Mutating a minibinder against Vibrio cholerae LuxO

The target is the sigma-54 factor interaction domain of the regulatory protein LuxO from Vibrio cholerae serotype O1.

Target sequence: FIGSSQTMQAVYRTIDSAASSKASIFITGESGTGKEVCAEAIHAASKRGDKPFIAINCAAIPKDLIESELFGHVKGAFTGAATERQGAAEAADGGTLFLDELCEMDLDLQTKLLRFIQTGTFQKVGSSKMKSVDVRFVCATNRDPWKEVQEGRFREDLYYRLYVIPLHLPPLRARGDDVIEIAYSLLGFMSKEEGKDFVRLSAEVVERFRQYEWPGNVRQLQNVLRNVVV

Starting minibinder sequence: SDDADVDSAEGRRKVRAYKRHLLRAIRRLREEVDDPEAVAFHSEQIVRQPLAPAKELSRSMKRRVARLVREELARE

Computed backbone of the complex, before any changes:
């Protein structure tokens, strides 16, 4: 992470304090604020840093396949289940399971996730055999999770099982001059990659960057700068 | 004006709901984390989290919720 702003100091302290614990970490923040980078940093700093880090992006997987991706399935569990498959939960045993875009998960799967979190046990799709694992949870969403609970799209009991150590990634517009610090770091990296000499941003560009709201956050800044370098 | 918002039926419902949320979250934290210094730090982060209900609450509602939460936790 890059940024010396006061708003990011709570983030850095949370990472340091939380990394040695088994407690679940609940990351919130707008798209492009670095929730995935944050989850990786927590894992790397933890006592499980040399163990598996397994990520599931609930928005990137078709909803009818998420259960199989998470818990696996046995041969013949459903039409098209030609072979047995290990799920993310088993692959993350001894390590960390990162659940990105958690609020995209439907209510039926949330029920199964809750039981998995409570007991450390799960069943592959199509099996009655219980498997047991030791997994640390990190989860993330770009939604307001409490609003999702109040509107009935997210289970309240699941929320409080995962919402133990909160970590909010502030939007780039709220990070003071971090946008400039990050811009120069990215420009330095991109200039090296392209074999170009980086000089600096004009005062006019710096002031424009400070005033812009950055709805795409760091990802948007990176895209803007890449277009300038190339 | 802020005081009137806190005392309305809607304001009272928002205050109660947010209080319940914060208390439940802090109790979960206390169950899972042993280090008292870490608990104090993370509890403050829970109180300060910019959740949608917090964004909809007036300054006086936020102050009232924070006071009620601290009083409730002190009785424990």
């Amino acid at each position: 992470f890059i940024g010396s702003s006061q708003t990011m100091q709570a983030v850095y302290r949370t990472i340091d304090s939380a990394a040695s614990s088994k407690a679940s970490i609940f990351i919130t923040g707008e798209s492009g604020t670095g929730k995935e980078v944050c989850a990786e940093a927590i894992h790397a700093a933890s006592k499980r840093g040399d163990k598996p880090f397994i990520a599931i992006n609930c928005a990137a997987i078709p909803k009818d396949l998420i259960e199989s991706e998470l818990f696996g399935h046995v041969k013949g569990a459903f039409t098209g289940a030609a072979t047995e498959r290990q799920g993310a939960a088993e692959a993350a045993d001894g390590g960390t399971l990162f659940l990105d875009e958690l609020c995209e998960m439907d209510l039926d799967l949330q029920t199964k996730l809750l039981r998995f979190i409570q007991t450390g046990t799960f069943q592959k799709v199509g099996s009655s055999k219980m498997k047991s694992v030791d997994v640390r949870f990190v989860c993330a969403t770009n939604r307001d999770p409490w609003k999702e609970v109040q509107e009935g799209r997210f289970r309240e009991d699941l929320y409080y099982r995962l919402y133990v150590i909160p970590l909010h990634l502030p939007p780039l517009r709220a990070r003071g001059d971090d946008v400039i610090e990050i811009a120069y770091s990215l420009l330095g990296f991109m200039s090296k990659e392209e074999g170009k000499d980086f000089v600096r941003l004009s005062a006019e560009v710096v002031e424009r960057f400070r005033q812009y709201e950055w709805p795409g956050n760091v990802r948007q800044l990176q895209n803007v700068l890449r277009n300038v370098v190339v | 004006s802020d005081d009137a918002d806190v005392d309305s039926a809607e304001g009272r419902r928002k205050v109660r709901a947010y209080k319940r949320h914060l208390l439940r979250a802090i109790r979960r934290l206390r169950e899972e984390v042993d280090d008292p210094e870490a608990v104090a730090f993370h509890s403050e982060q829970i109180v300060r989290q910019p959740l949608a209900p917090a964004k909809e609450l007036s300054r006086s509602m936020k102050r009232r919720v924070a006071r009620l939460v601290r009083e409730e936790l002190a009785r424990e």

All structures and binding outcomes here are computed predictions, and none comes from an assay.

Trial 1 makes A25L in the starting design, the initial template, and the calculation is essentially indifferent. In binder helix 2, Ala25 touches only target Tyr163, while leucine also reaches target Tyr159 and Tyr160. Binder Arg28 stops resting against target Tyr160, which may cancel the gain. The template stays.

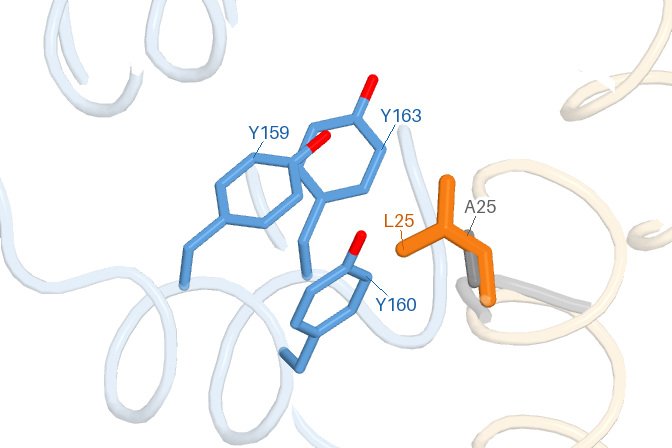
A25L is shown with the old side chain in gray, the new one in orange, and target Tyr159, Tyr160 and Tyr163 in blue. Only one of the repeated predictions is pictured each time, with dashes for its possible hydrogen bonds; the discussion ignores those that don't recur across predictions.

Trial 2, V33A, is disfavored by the calculation. Val33, in a binder loop, lies against target Ile165, whereas alanine only grazes target Ser21. Binder Pro50 also loses target His168. The shorter side chain probably gives up useful hydrophobic contact, and valine is kept.

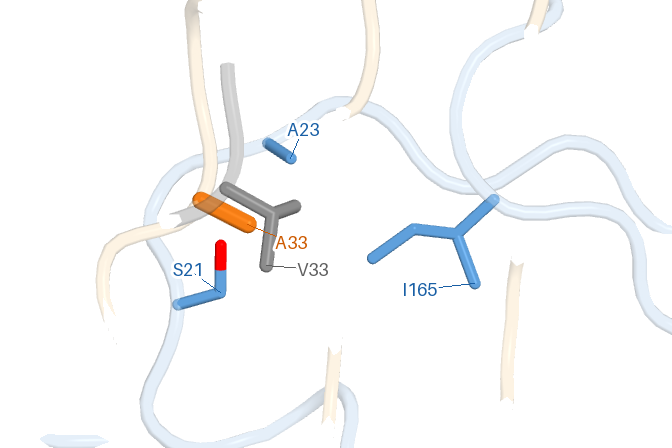
V33A is shown with target Ser21, Ala23 and Ile165.

Trial 3, F41H+H42R, is computed to be strongly unfavorable. In the template's helix 3, Phe41 covers target Arg13 and Thr14, while binder His42 meets target Thr14 and Ile165 and hydrogen-bonds to target Ser17. The variant has no reliable placement, so its contacts cannot be read and neither mutation can be blamed alone.

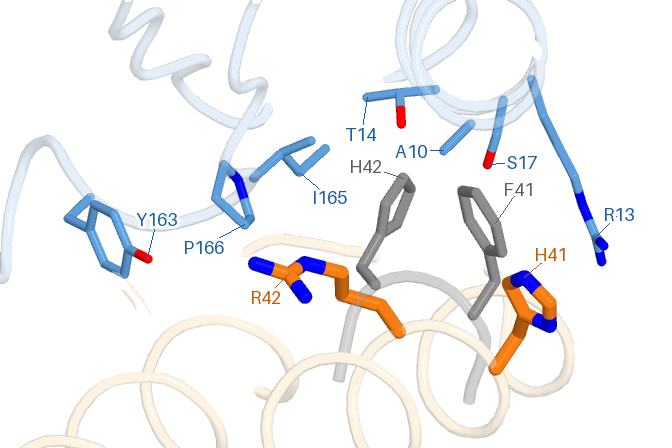
F41H+H42R is laid onto the template's pose near target Arg13, Thr14, Ser17 and Ile165.

In trial 4, R24Y+F41L+Q49R, the modelled interface deteriorates. Tyrosine at binder position 24, in helix 2, keeps contact with target Tyr160 but loses arginine's salt bridge to target Glu156. Binder Leu41 only skims the surface that phenylalanine covers, and binder Arg49 retains just target Thr28 from glutamine's faint contacts. Binder Arg28 also slips off target Tyr160. The lost charge pair and thinner packing are both plausible causes.

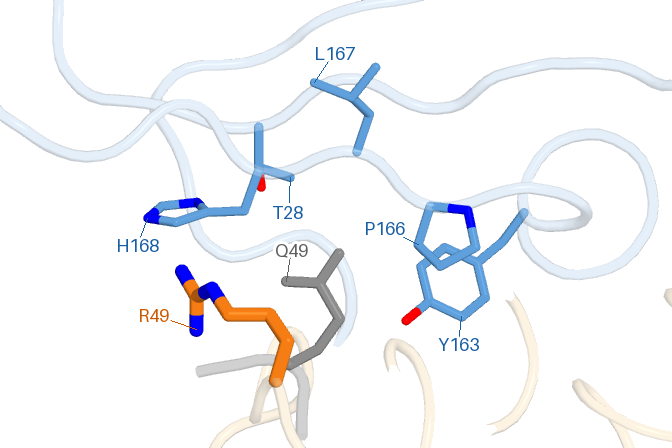
Q49R is shown with target Thr28, Tyr163, Pro166, Leu167 and His168.

Trial 5, A38P+F41I+I46V, is heavily disfavored. All three sites lie in binder helix 3: in the template, Ala38 brushes target Ser17, Phe41 covers target Arg13 and Thr14, and Ile46 meets target Pro166. No dependable complex emerges. Proline could disturb the helix and the smaller side chains could loosen packing, but these effects are not separated.

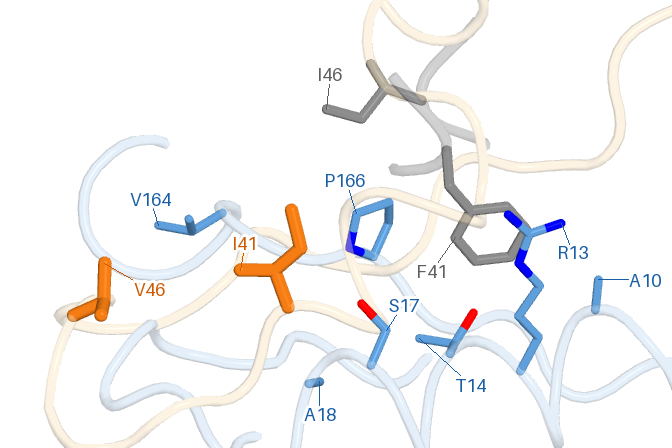
F41I and I46V are laid onto the template's pose near target Arg13, Thr14 and Pro166.

Trial 6 introduces E32P, and the modelled interface deteriorates sharply. Binder Glu32 rests against target Val164 at the end of helix 2, and the proline variant cannot be placed with confidence. Proline lacks the amide hydrogen used in helical hydrogen bonding, so backbone distortion is a likely explanation.

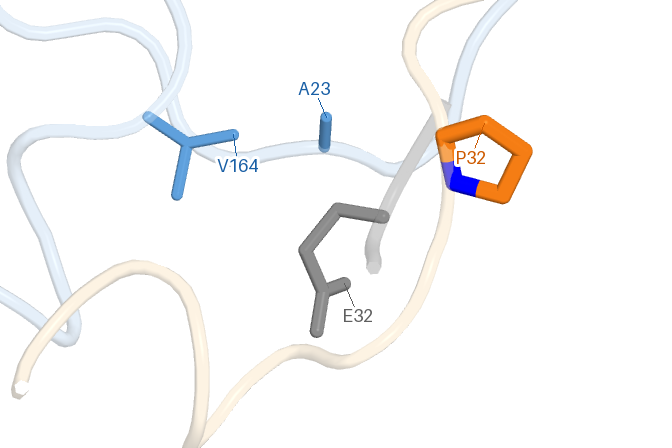
E32P is laid onto the template's pose beside target Ala23 and Val164.

Trial 7, R28Y+F41K+Q49K, is computed to be very unfavorable. The template's Arg28 hydrogen-bonds to the backbone of target Tyr160 and Arg161, despite the latter's like charge. Tyrosine is unlikely to reproduce those bonds, and binder Lys41 would bring a positive charge near target Arg13. Binder Gln49 has only light contacts to lose. The variant's position is uncertain, so these explanations remain guesses.

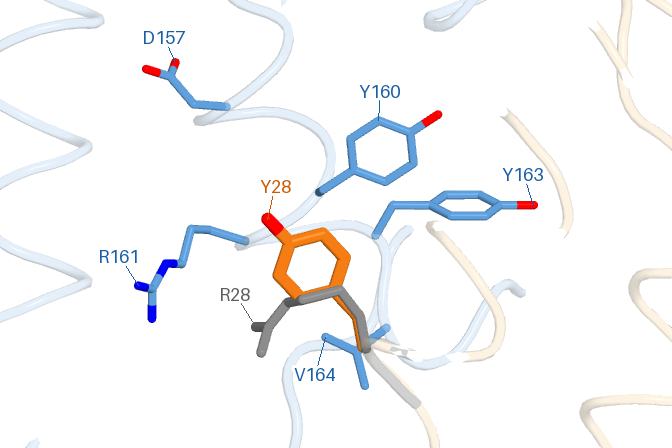
R28Y is laid onto the template's pose near target Asp157, Tyr160, Arg161 and Val164.

Trial 8, H21V+V33E+H42F, is strongly disfavored by the calculation. The template's His21, in helix 2, sits among target Trp146, Tyr159 and Tyr163 and hydrogen-bonds to target Tyr160. The mutations remove that ring, put a charge where binder Val33 meets target Ile165, and remove binder His42's hydrogen-bonding groups. With no trustworthy pose, the cost cannot be divided among them. The starting design remains the template.

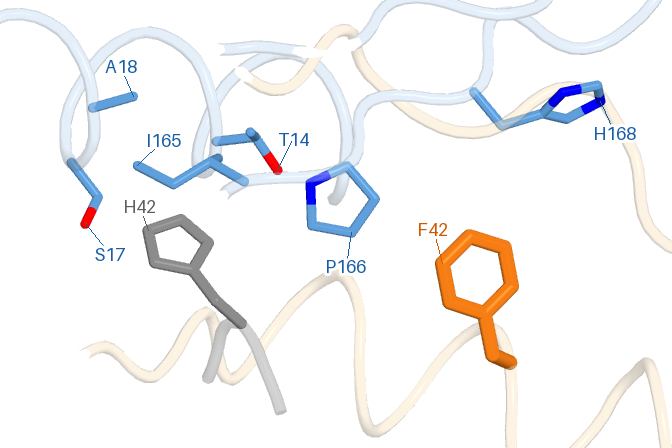
H42F is laid onto the template's pose near target Thr14, Ser17, Ala18 and Ile165.

Trial 9, P53F, is favored by the calculation. Pro53 in binder helix 3 touches target Trp146, while phenylalanine lies against target Thr28, Asp144 and His168. Elsewhere, binder Phe41 gains target Ala10, binder Arg28 is no longer close to the charge of target Arg161, and binder Pro50 loses target His168. The larger side chain may help both directly and by reseating the binder. This variant becomes the template.

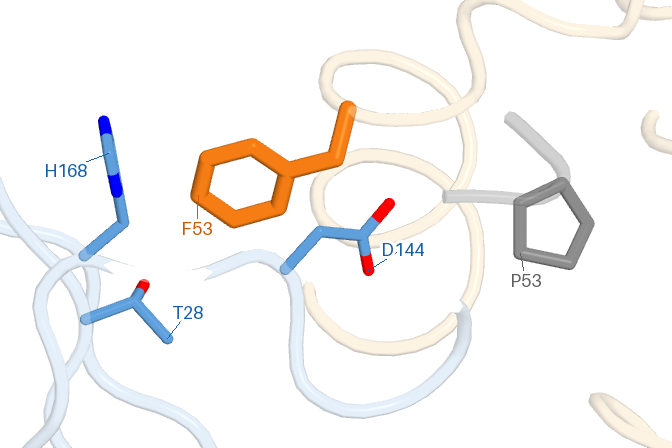
P53F is shown with target Thr28, Asp144 and His168, with the old binder laid onto the new pose.

In trial 10, H42F+P50V, the modelled interface improves. Binder Phe42 gives up histidine's hydrogen bond to target Ser17 but fits against target Thr14, Ser17, Ala18 and Ile165. Binder Val50 settles on target Tyr163, which proline hardly reaches, and binder Glu56 gains a hydrogen bond to target Gln150. Better nonpolar packing at either site could explain the gain. H42F, also present in trial 8, is evidently acceptable in this setting. Both mutations join the template.

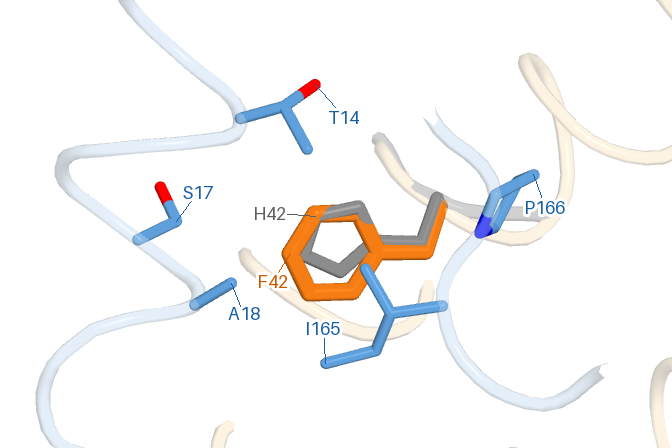
H42F is shown with target Thr14, Ser17, Ala18, Ile165 and Pro166.

Trial 11, H21I+R24E, is computed to be unfavorable. Binder Ile21 keeps target Trp146 but loses histidine's packing and hydrogen bonds with target Tyr159 and Tyr160. Binder Glu24 still touches target Tyr160 but cannot form arginine's salt bridge to target Glu156. Either loss could outweigh a new contact between binder Arg28 and target Arg161. The template is unchanged.

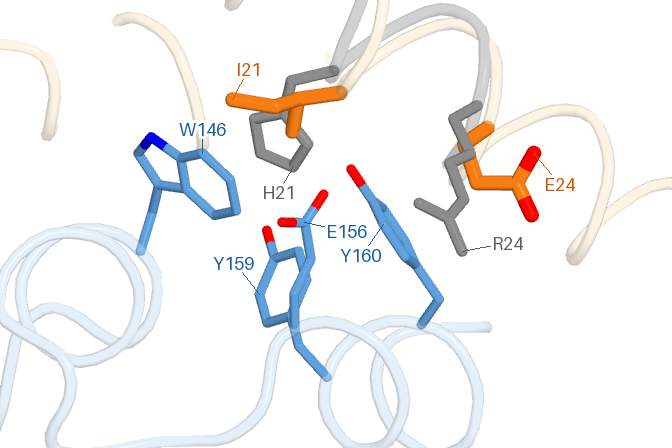
H21I+R24E is shown with target Trp146, Glu156, Tyr159 and Tyr160.

Trial 12 repeats A25L on the current template and is computed to be roughly neutral. Leucine again extends contact from target Tyr163 to Tyr159 and Tyr160. This time binder Ile46 loses target Tyr163, suggesting another exchange of one contact for another. The mutation is not kept.

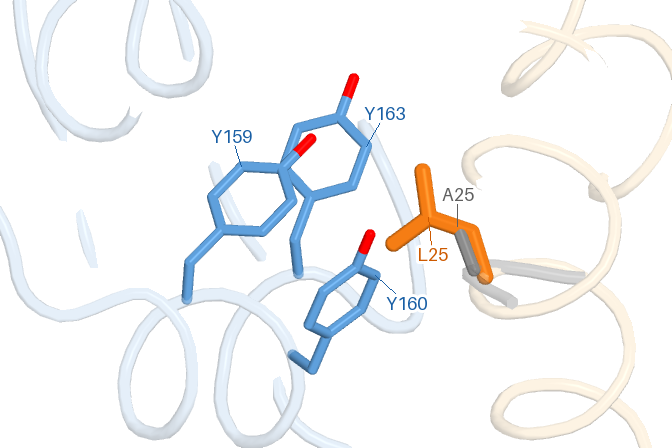
A25L is shown beside target Tyr159, Tyr160 and Tyr163.

Trial 13, A25I+F53R+R70K, is computed to be favorable. Binder Ile25 reaches the same target tyrosines as leucine. Binder Arg53 gives up target Thr28 and His168, but forms a salt bridge with target Asp144 and a hydrogen bond to target Tyr163. Binder position 70, in helix 4, has no lasting target contact before or after. Binder Arg28 gains packing with target Arg161 and Val164, while binder His21 loses its hydrogen bond to target Tyr159 and binder Ile46 loses target Tyr163. The new charge pair is a plausible contributor, though no variant isolates it. All three mutations enter the template.

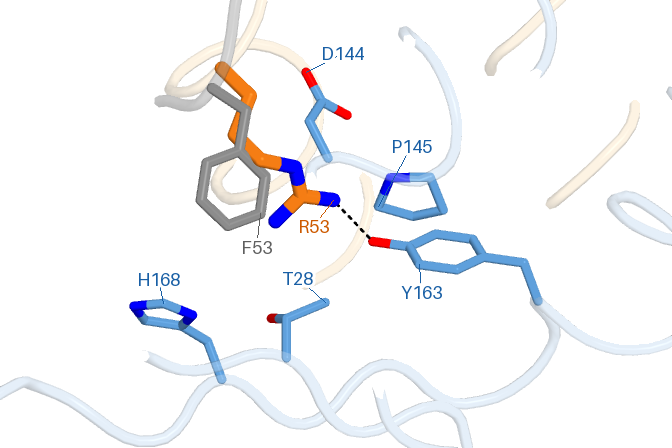
F53R is shown with target Thr28, Asp144, Pro145, Tyr163 and His168.

With E32Y+F42Q in trial 14, the modelled interface deteriorates. Binder Glu32 now only grazes the target, whereas tyrosine rests on target Lys22 and Ala23. Binder Gln42 hydrogen-bonds to target Thr14 but loses target Ser17, Ala18 and Ile165. Binder Leu29 picks up target Ile165, while binder Arg28 and Phe41 lose target Val164 and Thr14, respectively. The new contacts may not repay the loss of the aromatic ring, and the template stays.

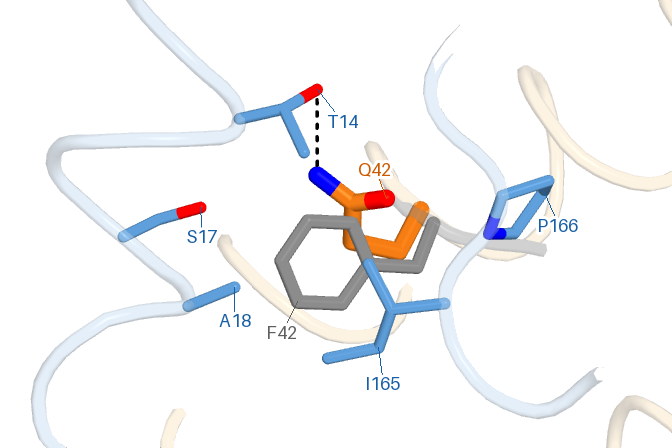
F42Q is shown with target Thr14, Ser17, Ala18, Ile165 and Pro166.

Trial 15, R24G+E56K, is disfavored by the calculation. Binder Gly24 loses the salt bridge to target Glu156 and most contact with target Tyr160, and glycine may also loosen the helix. In a binder loop, Lys56 loses glutamate's hydrogen bond to target Gln150. Binder His21 regains its bond to target Tyr159, apparently too little to compensate. Neither mutation is kept.

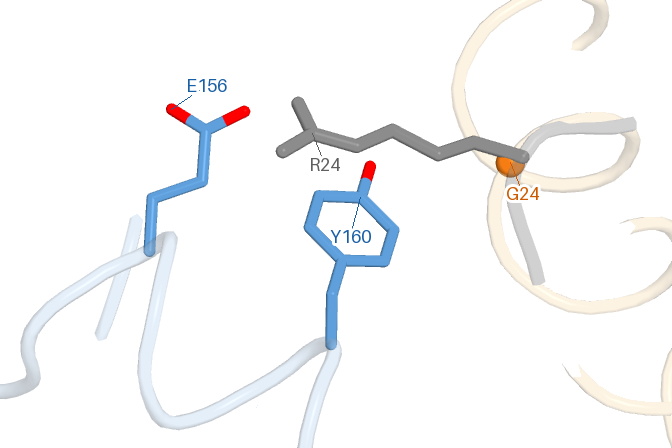
R24G is shown with target Glu156 and Tyr160.

Trial 16, F41M+Q45A, leaves the computed outcome about level. Binder Met41 keeps target Arg13 but loses target Ala10 and Thr14, and binder position 45 is peripheral with either side chain. The contacts do not explain why the reduced packing costs so little. The template is retained.

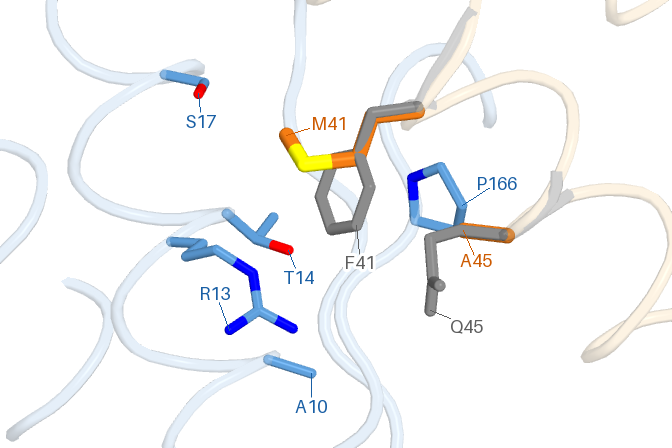
F41M+Q45A is shown with target Ala10, Arg13, Thr14, Ser17 and Pro166.

Trial 17, E32L+V33F+F42L, is computed to be unfavorable. In place of glancing contacts, binder Leu32 lies against target Val164, and binder Phe33 against target Ser21, Ala23 and Ile165. However, binder Leu42 keeps only target Ile165, binder Arg28 loses its packing with target Arg161 and Val164, and binder Leu29 also leaves target Val164. Added bulk near the loop may displace neighbors, or leucine may underfill the site that phenylalanine occupies.

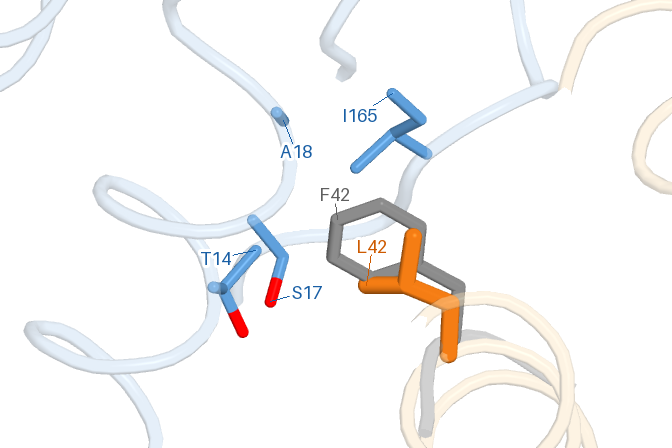
F42L is shown with target Thr14, Ser17, Ala18 and Ile165.

The best design overall is the template from trial 13, carrying A25I+H42F+P50V+P53R+R70K relative to the start. The calculation favors it over the starting design by a large margin and predicts its interface with confidence.

Final sequence: SDDADVDSAEGRRKVRAYKRHLLRIIRRLREEVDDPEAVAFFSEQIVRQVLARAKELSRSMKRRVARLVKEELARE

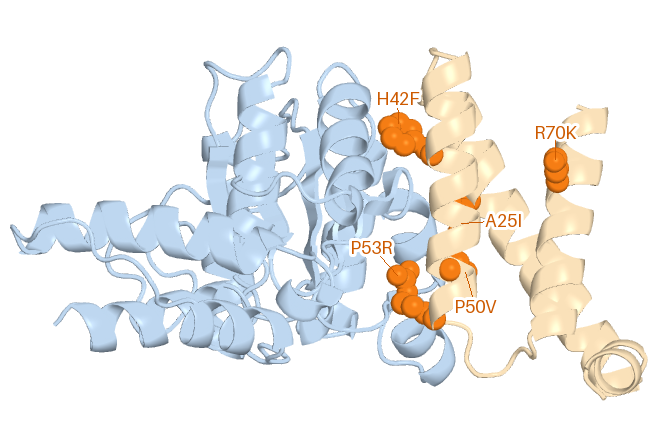
The whole final complex is shown with the target in pale blue, the binder in pale orange, and side chains that differ from the start as orange spheres.

Against this target, the predictions favor two helices that combine nonpolar packing with well-placed charges. On binder helix 2, they favor His21 among target Trp146, Tyr159 and Tyr160, a positive Arg24 opposite target Glu156, and Arg28 bonding to the backbone of target Tyr160. Binder Ile25 fits the target tyrosines, though added bulk alone, as leucine, is neutral.

On binder helix 3, they favor an aromatic Phe42 over target Thr14, Ser17, Ala18 and Ile165, a nonpolar Val50 on target Tyr163, and a large side chain at position 53, with arginine pairing with target Asp144 in the best design. Binder position 41 accepts phenylalanine or methionine against target Arg13. Most of these preferences rest on combined mutations and are therefore tentative.

The predictions disfavor proline at binder position 32 and alanine at 33, each tested alone. They also disfavor every combination that replaces binder His21, Arg24 or Arg28, or exchanges binder Phe42 for glutamine or leucine, even where new contacts appear elsewhere.